Nanobody substitutions against a YlbF family regulator

The surface this nanobody covers is built mostly from helices, with a short loop between two of them, and it mixes charged, polar and hydrophobic side chains. It belongs to a YlbF family regulator from an unclassified Spirochaetota bacterium, and the sequence used may be just one domain of that protein. Every structure and outcome here comes from computational modelling and evaluation of the complex, not from measurement.

Target sequence: MEEILKRANELGLLLKKTKAFSEFESISKEVESDPDASALLKKYNEIAETIQRKYELNSPIESYEKEMFRSLTEVVVSNELLRKYIKARDQYMELLLKIYEEIKDIT

Starting nanobody: DVQLQESGGGLVQAGGSLRLSCAASGSALFINPLGWWRQAPGKEREFVARIDVLGDTELADSVKGRFTISIDSAENTLALQMNRLKPEDTAVYYCFATYGRRYWGQGTQVTVSS

Predicted complex (target, then binder):
Amino acid sequence: MEEILKRANELGLLLKKTKAFSEFESISKEVESDPDASALLKKYNEIAETIQRKYELNSPIESYEKEMFRSLTEVVVSNELLRKYIKARDQYMELLLKIYEEIKDIT
Amino acid sequence: DVQLQESGGGLVQAGGSLRLSCAASGSALFINPLGWWRQAPGKEREFVARIDVLGDTELADSVKGRFTISIDSAENTLALQMNRLKPEDTAVYYCFATYGRRYWGQGTQVTVSS
């Protein structure tokens, strides 16, 4: 147990040295400091979560929810700061996905 | 969970065109990146193309200029337009989506004859 936690700490230190981590951390702070960007991202994430939850629960997704998600997507991808956020998020999530796959496949 | 269904595969002569489609259930608009991989007989699966929510695309060098990837968000579908097909493009084509993990479709056969 103690050795596993030591190795996990070492992995965490390496992760923090990656460009993907530092760019996502930096851009996240910029978004948090921008009231318009953070409000847009919050609305976007809320409607995305609502649609996903309804799908998982086999509940009907309303037409206005689909249209709201489309409209918010257009606004989000037109925002320069949020474009940078999306790129950094996707790169960081790809890194995390690769790490998870390595851990899952260990025999 | 995400369910993916490919369609549009078939037999075509070299130089011809095919359009593959991938329908995703439920939350396709949240799935990024989206894309295509292929696997020829006796070979490992290889990357073909991907697209993100920003509309930015990446294509493998072997298909650049011949293949185009797109999303129809209204129809919740991913498309791969394949032009000037070569026998080397013969493979099973898989769509993929990323949502917490990578999801794969069942595949659609593309066969390009000489």
């Amino acid at each position: 147990m103690e050795e596993i936690l030591k190795r996990a700490n070492e992995l965490g230190l390496l992760l923090k040295k990656t460009k993907a981590f530092s760019e996502f951390e930096s851009i996240s702070k910029e978004v948090e400091s921008d009231p318009d960007a953070s409000a847009l991202l919050k609305k976007y994430n809320e409607i995305a979560e609502t649609i996903q939850r309804k799908y998982e629960l086999n509940s009907p997704i309303e037409s206005y929810e689909k249209e709201m998600f489309r409209s918010l997507t257009e606004v989000v991808v037109s925002n320069e700061l949020l474009r940078k956020y999306i790129k950094a998020r996707d790169q960081y999530m790809e890194l995390l996905l690769k790490i998870y796959e390595e851990i899952k496949d260990i025999t | 969970d995400v369910q993916l269904q490919e369609s549009g595969g078939g037999l075509v002569q070299a130089g011809g065109s095919l359009r593959l489609s991938c329908a995703a259930s439920g939350s396709a608009l949240f799935i990024n990146p989206l894309g295509w991989w292929r696997q020829a007989p006796g070979k490992e699966r290889e990357f073909v193309a991907r697209i993100d929510v920003l509309g930015d695309t990446e294509l493998a060098d072997s298909v650049k200029g011949r293949f185009t990837i797109s999303i129809d968000s209204a129809e919740n579908t991913l498309a791969l337009q394949m032009n000037r097909l070569k026998p080397e493009d013969t493979a099973v084509y898989y769509c993929f989506a990323t949502y917490g993990r990578r999801y794969w479709g069942q595949g659609t056969q593309v066969t390009v004859s000489s």

Residues are numbered sequentially along each chain, without an antibody numbering scheme. Each step is compared with the parent sequence, meaning the best design up to that point.

1. What happens with L54E, in the binder's CDR2? Prediction: Affinity is expected to fall sharply. In the parent sequence, L54 rests against target V77, R83, I86 and K87, whereas the variant yields no reliable bound structure. The nearby positive charges might seem to invite glutamate, but a carboxylate is probably a poor partner for the valine and isoleucine that leucine covers.

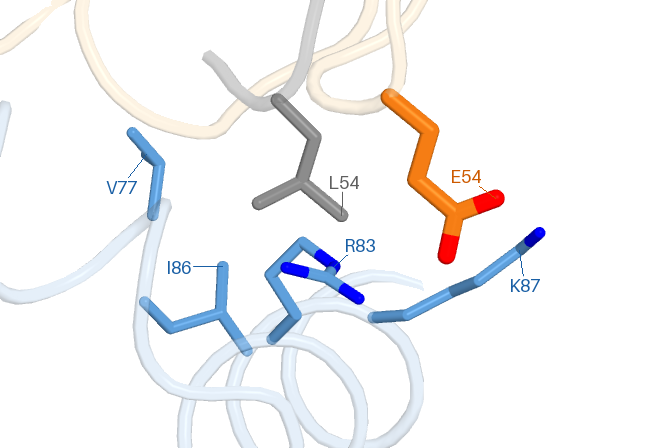
L54E beside target V77, R83, I86 and K87, with the old side chain in gray, the new one in orange and target residues in blue. The close-ups each come from a single predicted structure, whose polar contacts are dashed; the text goes by what most predictions agree on, which may be fewer bonds.

2. How does the CDR3 pair Y99R and R102F fare? Prediction: Expected affinity is about unchanged, so the parent sequence stays. Y99 lay against target Q52; R99 keeps that contact, reaches A48 and hydrogen-bonds to N45 and Q52, but approaches the like-charged R89. F102 trades a salt bridge with target E94 for packing on target L97 and Y100. The binder also shifts, gaining contacts elsewhere while its framework loses hydrogen bonds to target Y55. Gains and losses may simply cancel.

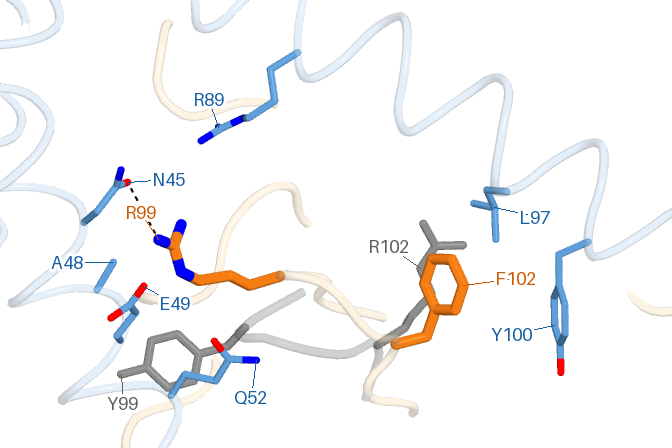
Y99R and R102F near target N45, A48, Q52, R89, L97 and Y100, with the old binder laid onto the new pose.

3. What follows from combining D52Q in CDR2 with R101L in CDR3? Prediction: The calculation strongly disfavors the pair. D52 had a salt bridge with target K87, though it also sat near the negative D90, and R101 only grazed target L97. Both charges are removed, but with no trustworthy model of the new complex, neither substitution can be singled out.

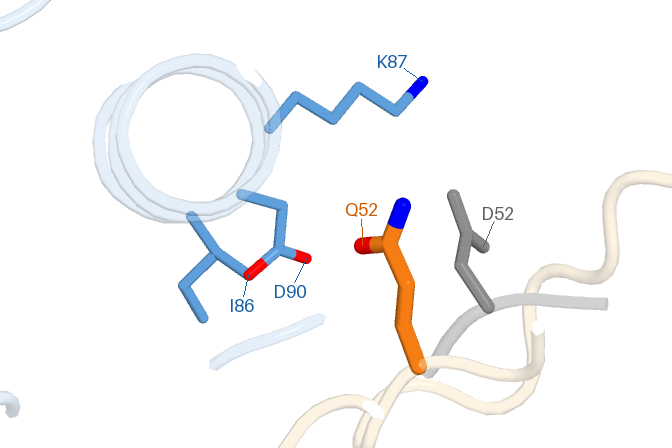
D52Q with target I86, K87 and D90.

4. What does R101P do on its own? Prediction: It is expected to reduce affinity. The arginine's faint contact with target L97 hardly accounts for this, and the variant cannot be placed with confidence. Proline restricts the backbone and removes an amide hydrogen, so it may disturb the shape of CDR3.

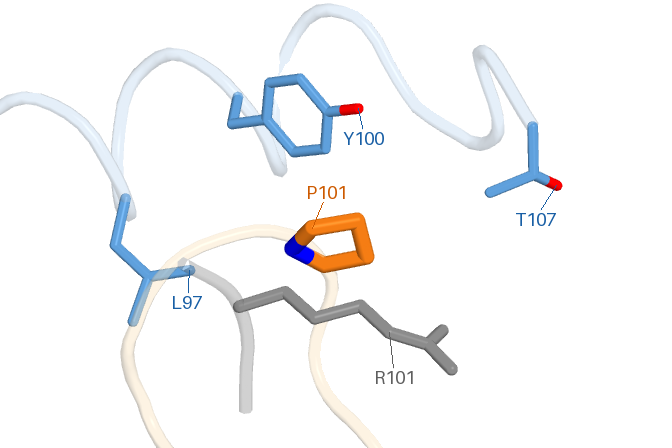
R101P near target L97, Y100 and T107.

5. What is the effect of V53R in CDR2? Prediction: This substitution is disfavored by the calculation. V53 sits against target I86, and no dependable binding mode emerges with arginine. A long, charged side chain plausibly fits badly where a compact hydrophobic one meets the helix.

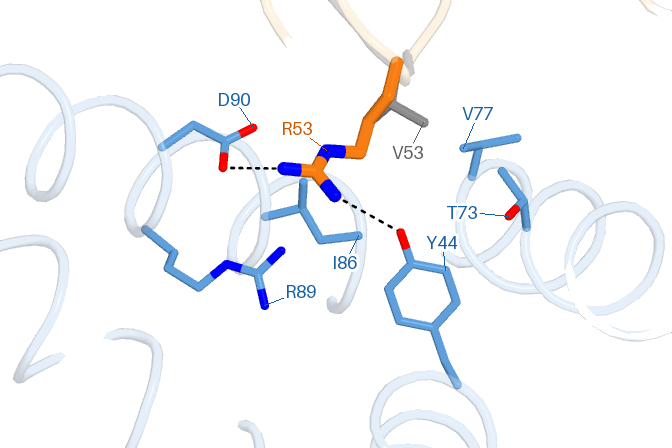
V53R among target Y44, T73, V77, I86, R89 and D90.

6. How does the complex respond to T98Y in CDR3? Prediction: A large loss of affinity is expected. T98 just brushes target L97, so there is little direct contact to lose, yet the variant's position on the target becomes uncertain. The much larger ring may crowd the interface or the binder's own loop.

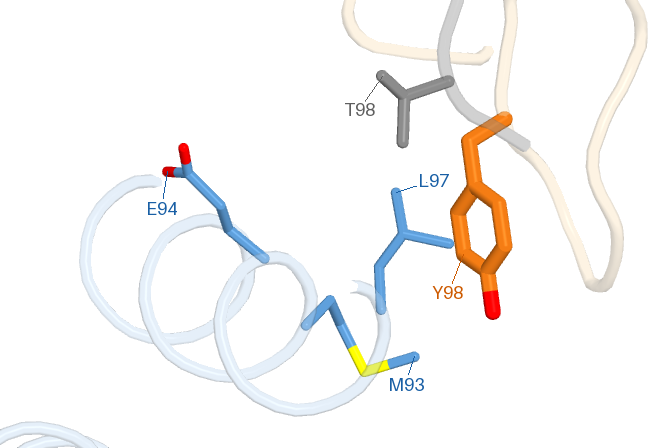
T98Y near target M93, E94 and L97.

7. What comes of L29N in CDR1? Prediction: The calculation disfavors it. L29 has no persistent contact with the target, and the asparagine variant gives no convincing complex, so contacts do not explain the result. The leucine may help support CDR1 from within.

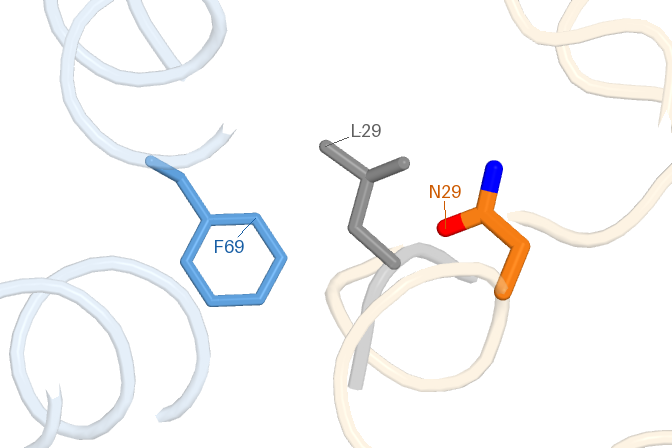
L29N with target F69.

8. What about N32Y in CDR1 together with E58D in CDR2? Prediction: The pair is expected to enhance affinity, and both substitutions enter the parent sequence. Neither position touches the target consistently, before or after, and binder D1 and S25 lose their hydrogen bonds to target Y55. The contacts leave the gain unexplained. An indirect effect on the loops is possible, but it cannot be assigned to either substitution.

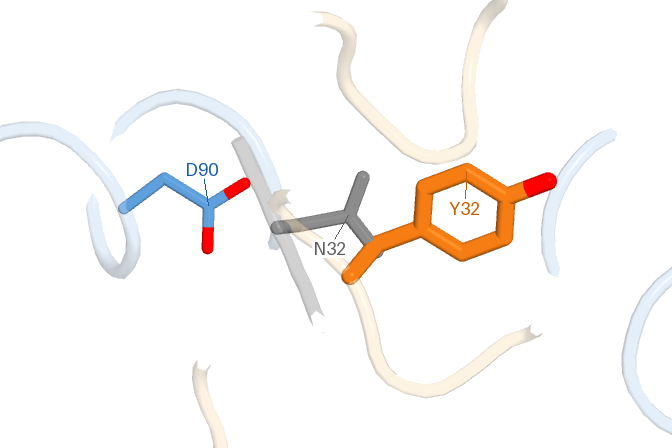
N32Y with target D90.

9. What does D52S do in CDR2? Prediction: The calculation is roughly indifferent, and the substitution is not kept. Serine gives up the salt bridge to target K87 but also ends the like-charge encounter with D90, which it only skims. These effects may offset each other. The binder moves as well: its L29 replaces F30 against target F69, and its D56 and Y99 lose packing on K87 and A48, respectively.

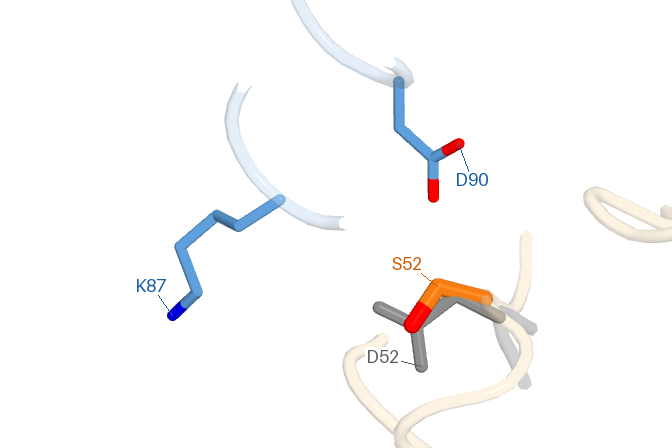
D52S with target K87 and D90.

10. How does P33R in CDR1 compare with the parent sequence? Prediction: Lower affinity is expected. P33 lay against target D90, while R33 forms a salt bridge with E94 in a shifted complex. CDR1 gains contacts with target Q52 and A48, but binder V2, V53 and Y99 come away from Y55, I86 and A48, respectively. The new charge pair apparently does not repay the disturbed packing or the loss of proline's rigidity.

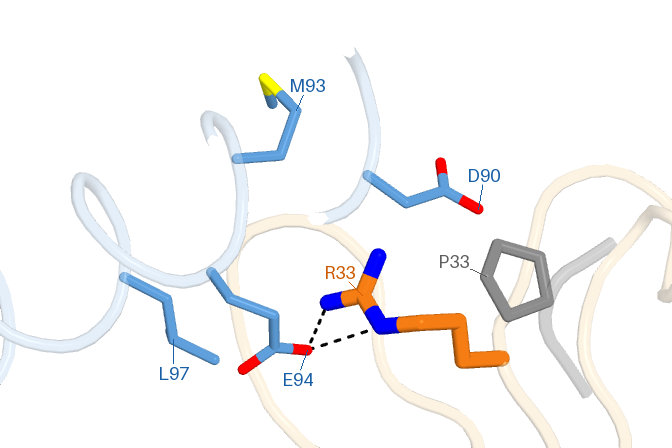
P33R near target D90, M93, E94 and L97.

11. What is the result of D56S in CDR2? Prediction: It is expected to reduce affinity. D56 both leans on target K87 and forms a salt bridge with it; serine manages only a hydrogen bond. Binder Y99 also loses contact with target E49. Unlike D52, this aspartate has no like-charge contact to relieve, which may be why serine is costly here.

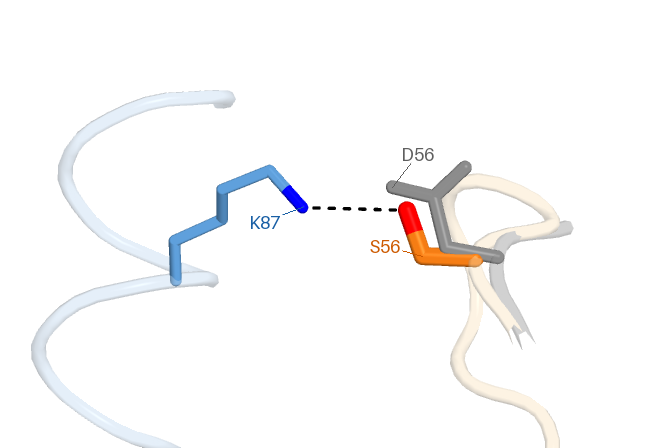
D56S with target K87.

12. What happens with L54N in CDR2? Prediction: Asparagine is disfavored by the calculation. In this parent sequence L54 contacts target V77, R83 and K87, while N54 retains only R83, and binder D56 no longer nestles against K87. Since a neutral polar residue also does worse than leucine, the site seems to need hydrophobic bulk, beyond merely avoiding charge.

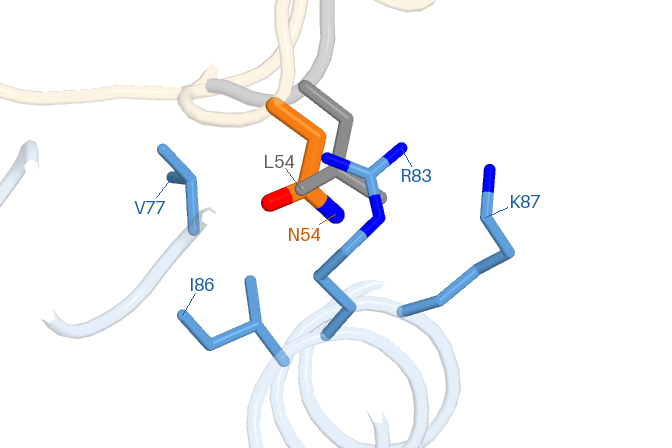
L54N with target V77, R83, I86 and K87.

13. What does F30Y do in CDR1? Prediction: Enhanced affinity is expected, and Y30 joins the parent sequence. F30 packed against target F69 and R70. Tyrosine keeps F69, extends to I51 and K66, and makes a hydrogen bond to R70 and a backbone hydrogen bond to Y55. Binder I31 and Y32 also settle against target Q52 and F69, respectively. An aromatic ring with a polar tip appears to suit this hydrophobic patch edged with basic residues.

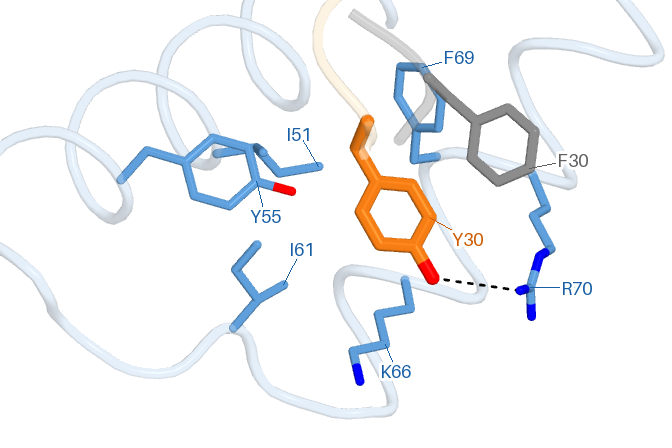
F30Y among target I51, Y55, I61, K66, F69 and R70.

14. How does L54E fare in the current parent sequence? Prediction: The calculation again strongly disfavors it. Leucine contacts target V77, R83, I86 and K87, and glutamate once more leaves no credible bound arrangement. The substitutions adopted since step 1 do not seem to relax the need for hydrophobic packing here.

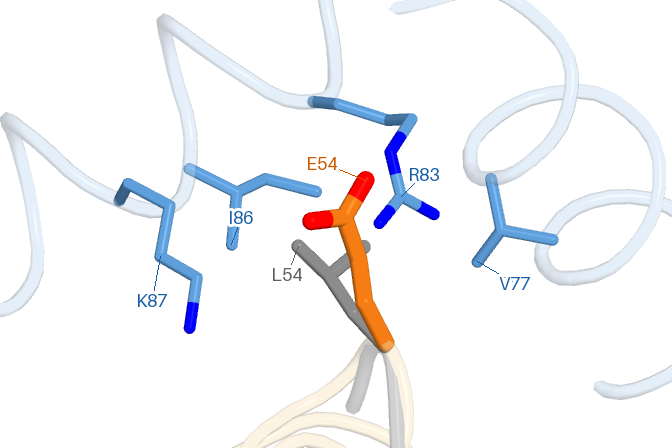
L54E with target V77, R83, I86 and K87, the variant laid onto the earlier design's pose.

15. What follows from G100S in CDR3? Prediction: Serine is favored by the calculation and is carried forward. G100 was only in marginal contact with target M93, whereas S100 hydrogen-bonds to Q52 through both backbone and side chain. Elsewhere, binder V53 meets target T73, D56 gains a salt bridge with R83, and Y99 hydrogen-bonds to N45, although A24, A28 and Y30 give up interactions with Y55. A small hydroxyl matches glutamine's amide well, and replacing glycine may also steady the loop.

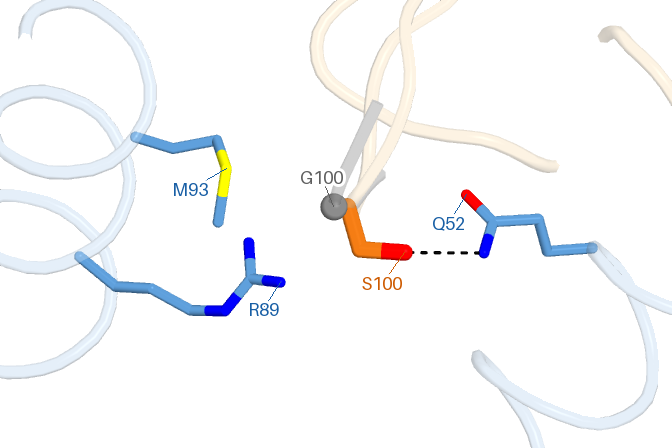
G100S near target Q52, R89 and M93.

16. What is the effect of S27G in CDR1 with Y103F in CDR3? Prediction: Expected affinity is essentially level, and the parent sequence is retained. Glycine loses serine's contact with target I61. F103 still lies against Q52, Y55 and E56 but cannot make tyrosine's hydrogen bonds to Q52 and E56. Binder R50 gains a salt bridge with target E94 as D56 loses its own with R83, R101 reaches Q52, and V53 moves from T73 to I86. These exchanges may mask any cost of either substitution.

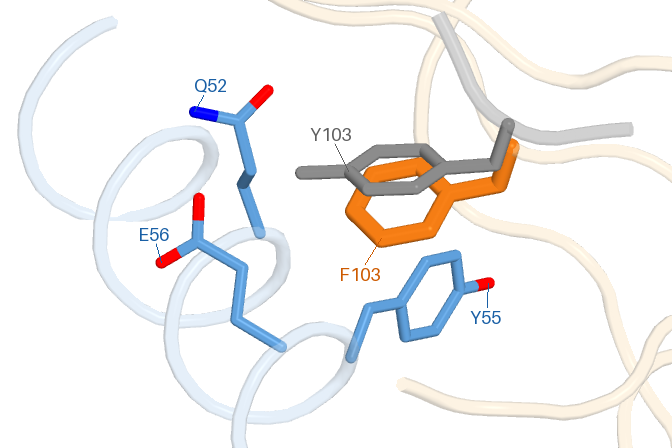
Y103F with target Q52, Y55 and E56.

The best design overall comes from step 15 and carries F30Y, N32Y, E58D and G100S. Its interface is modelled with confidence, and the calculation favors it over the starting nanobody by a wide margin.

Final nanobody: DVQLQESGGGLVQAGGSLRLSCAASGSALYIYPLGWWRQAPGKEREFVARIDVLGDTDLADSVKGRFTISIDSAENTLALQMNRLKPEDTAVYYCFATYSRRYWGQGTQVTVSS

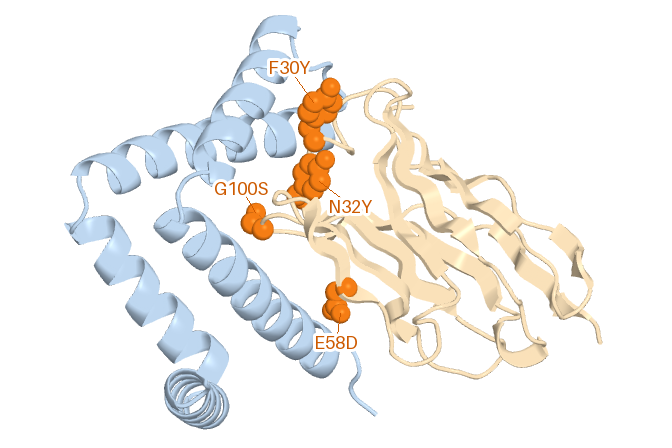
The final complex, with the target in pale blue, the binder in pale orange and side chains that differ from the start as orange spheres.

Against this target, the predictions favor a hydrophobic residue at binder position 54, covering target V77 and I86, with a compact valine at 53 and an aspartate at 56 to pair with K87 and R83. They favor tyrosine at 30 for the patch around target I51, F69 and R70, and a small hydrogen-bonding serine at 100 for Q52. Binder Y99, R101, R102 and Y103 extend the modelled interface across target N45, Q52, E56 and E94. N32Y and E58D are supported only as a pair, while D52S and the paired changes at 99 and 102 or at 27 and 103 are tolerated without benefit. The predictions argue against glutamate or asparagine at 54, arginine at 33 or 53, serine at 56, asparagine at 29, tyrosine at 98, proline at 101, and D52Q combined with R101L.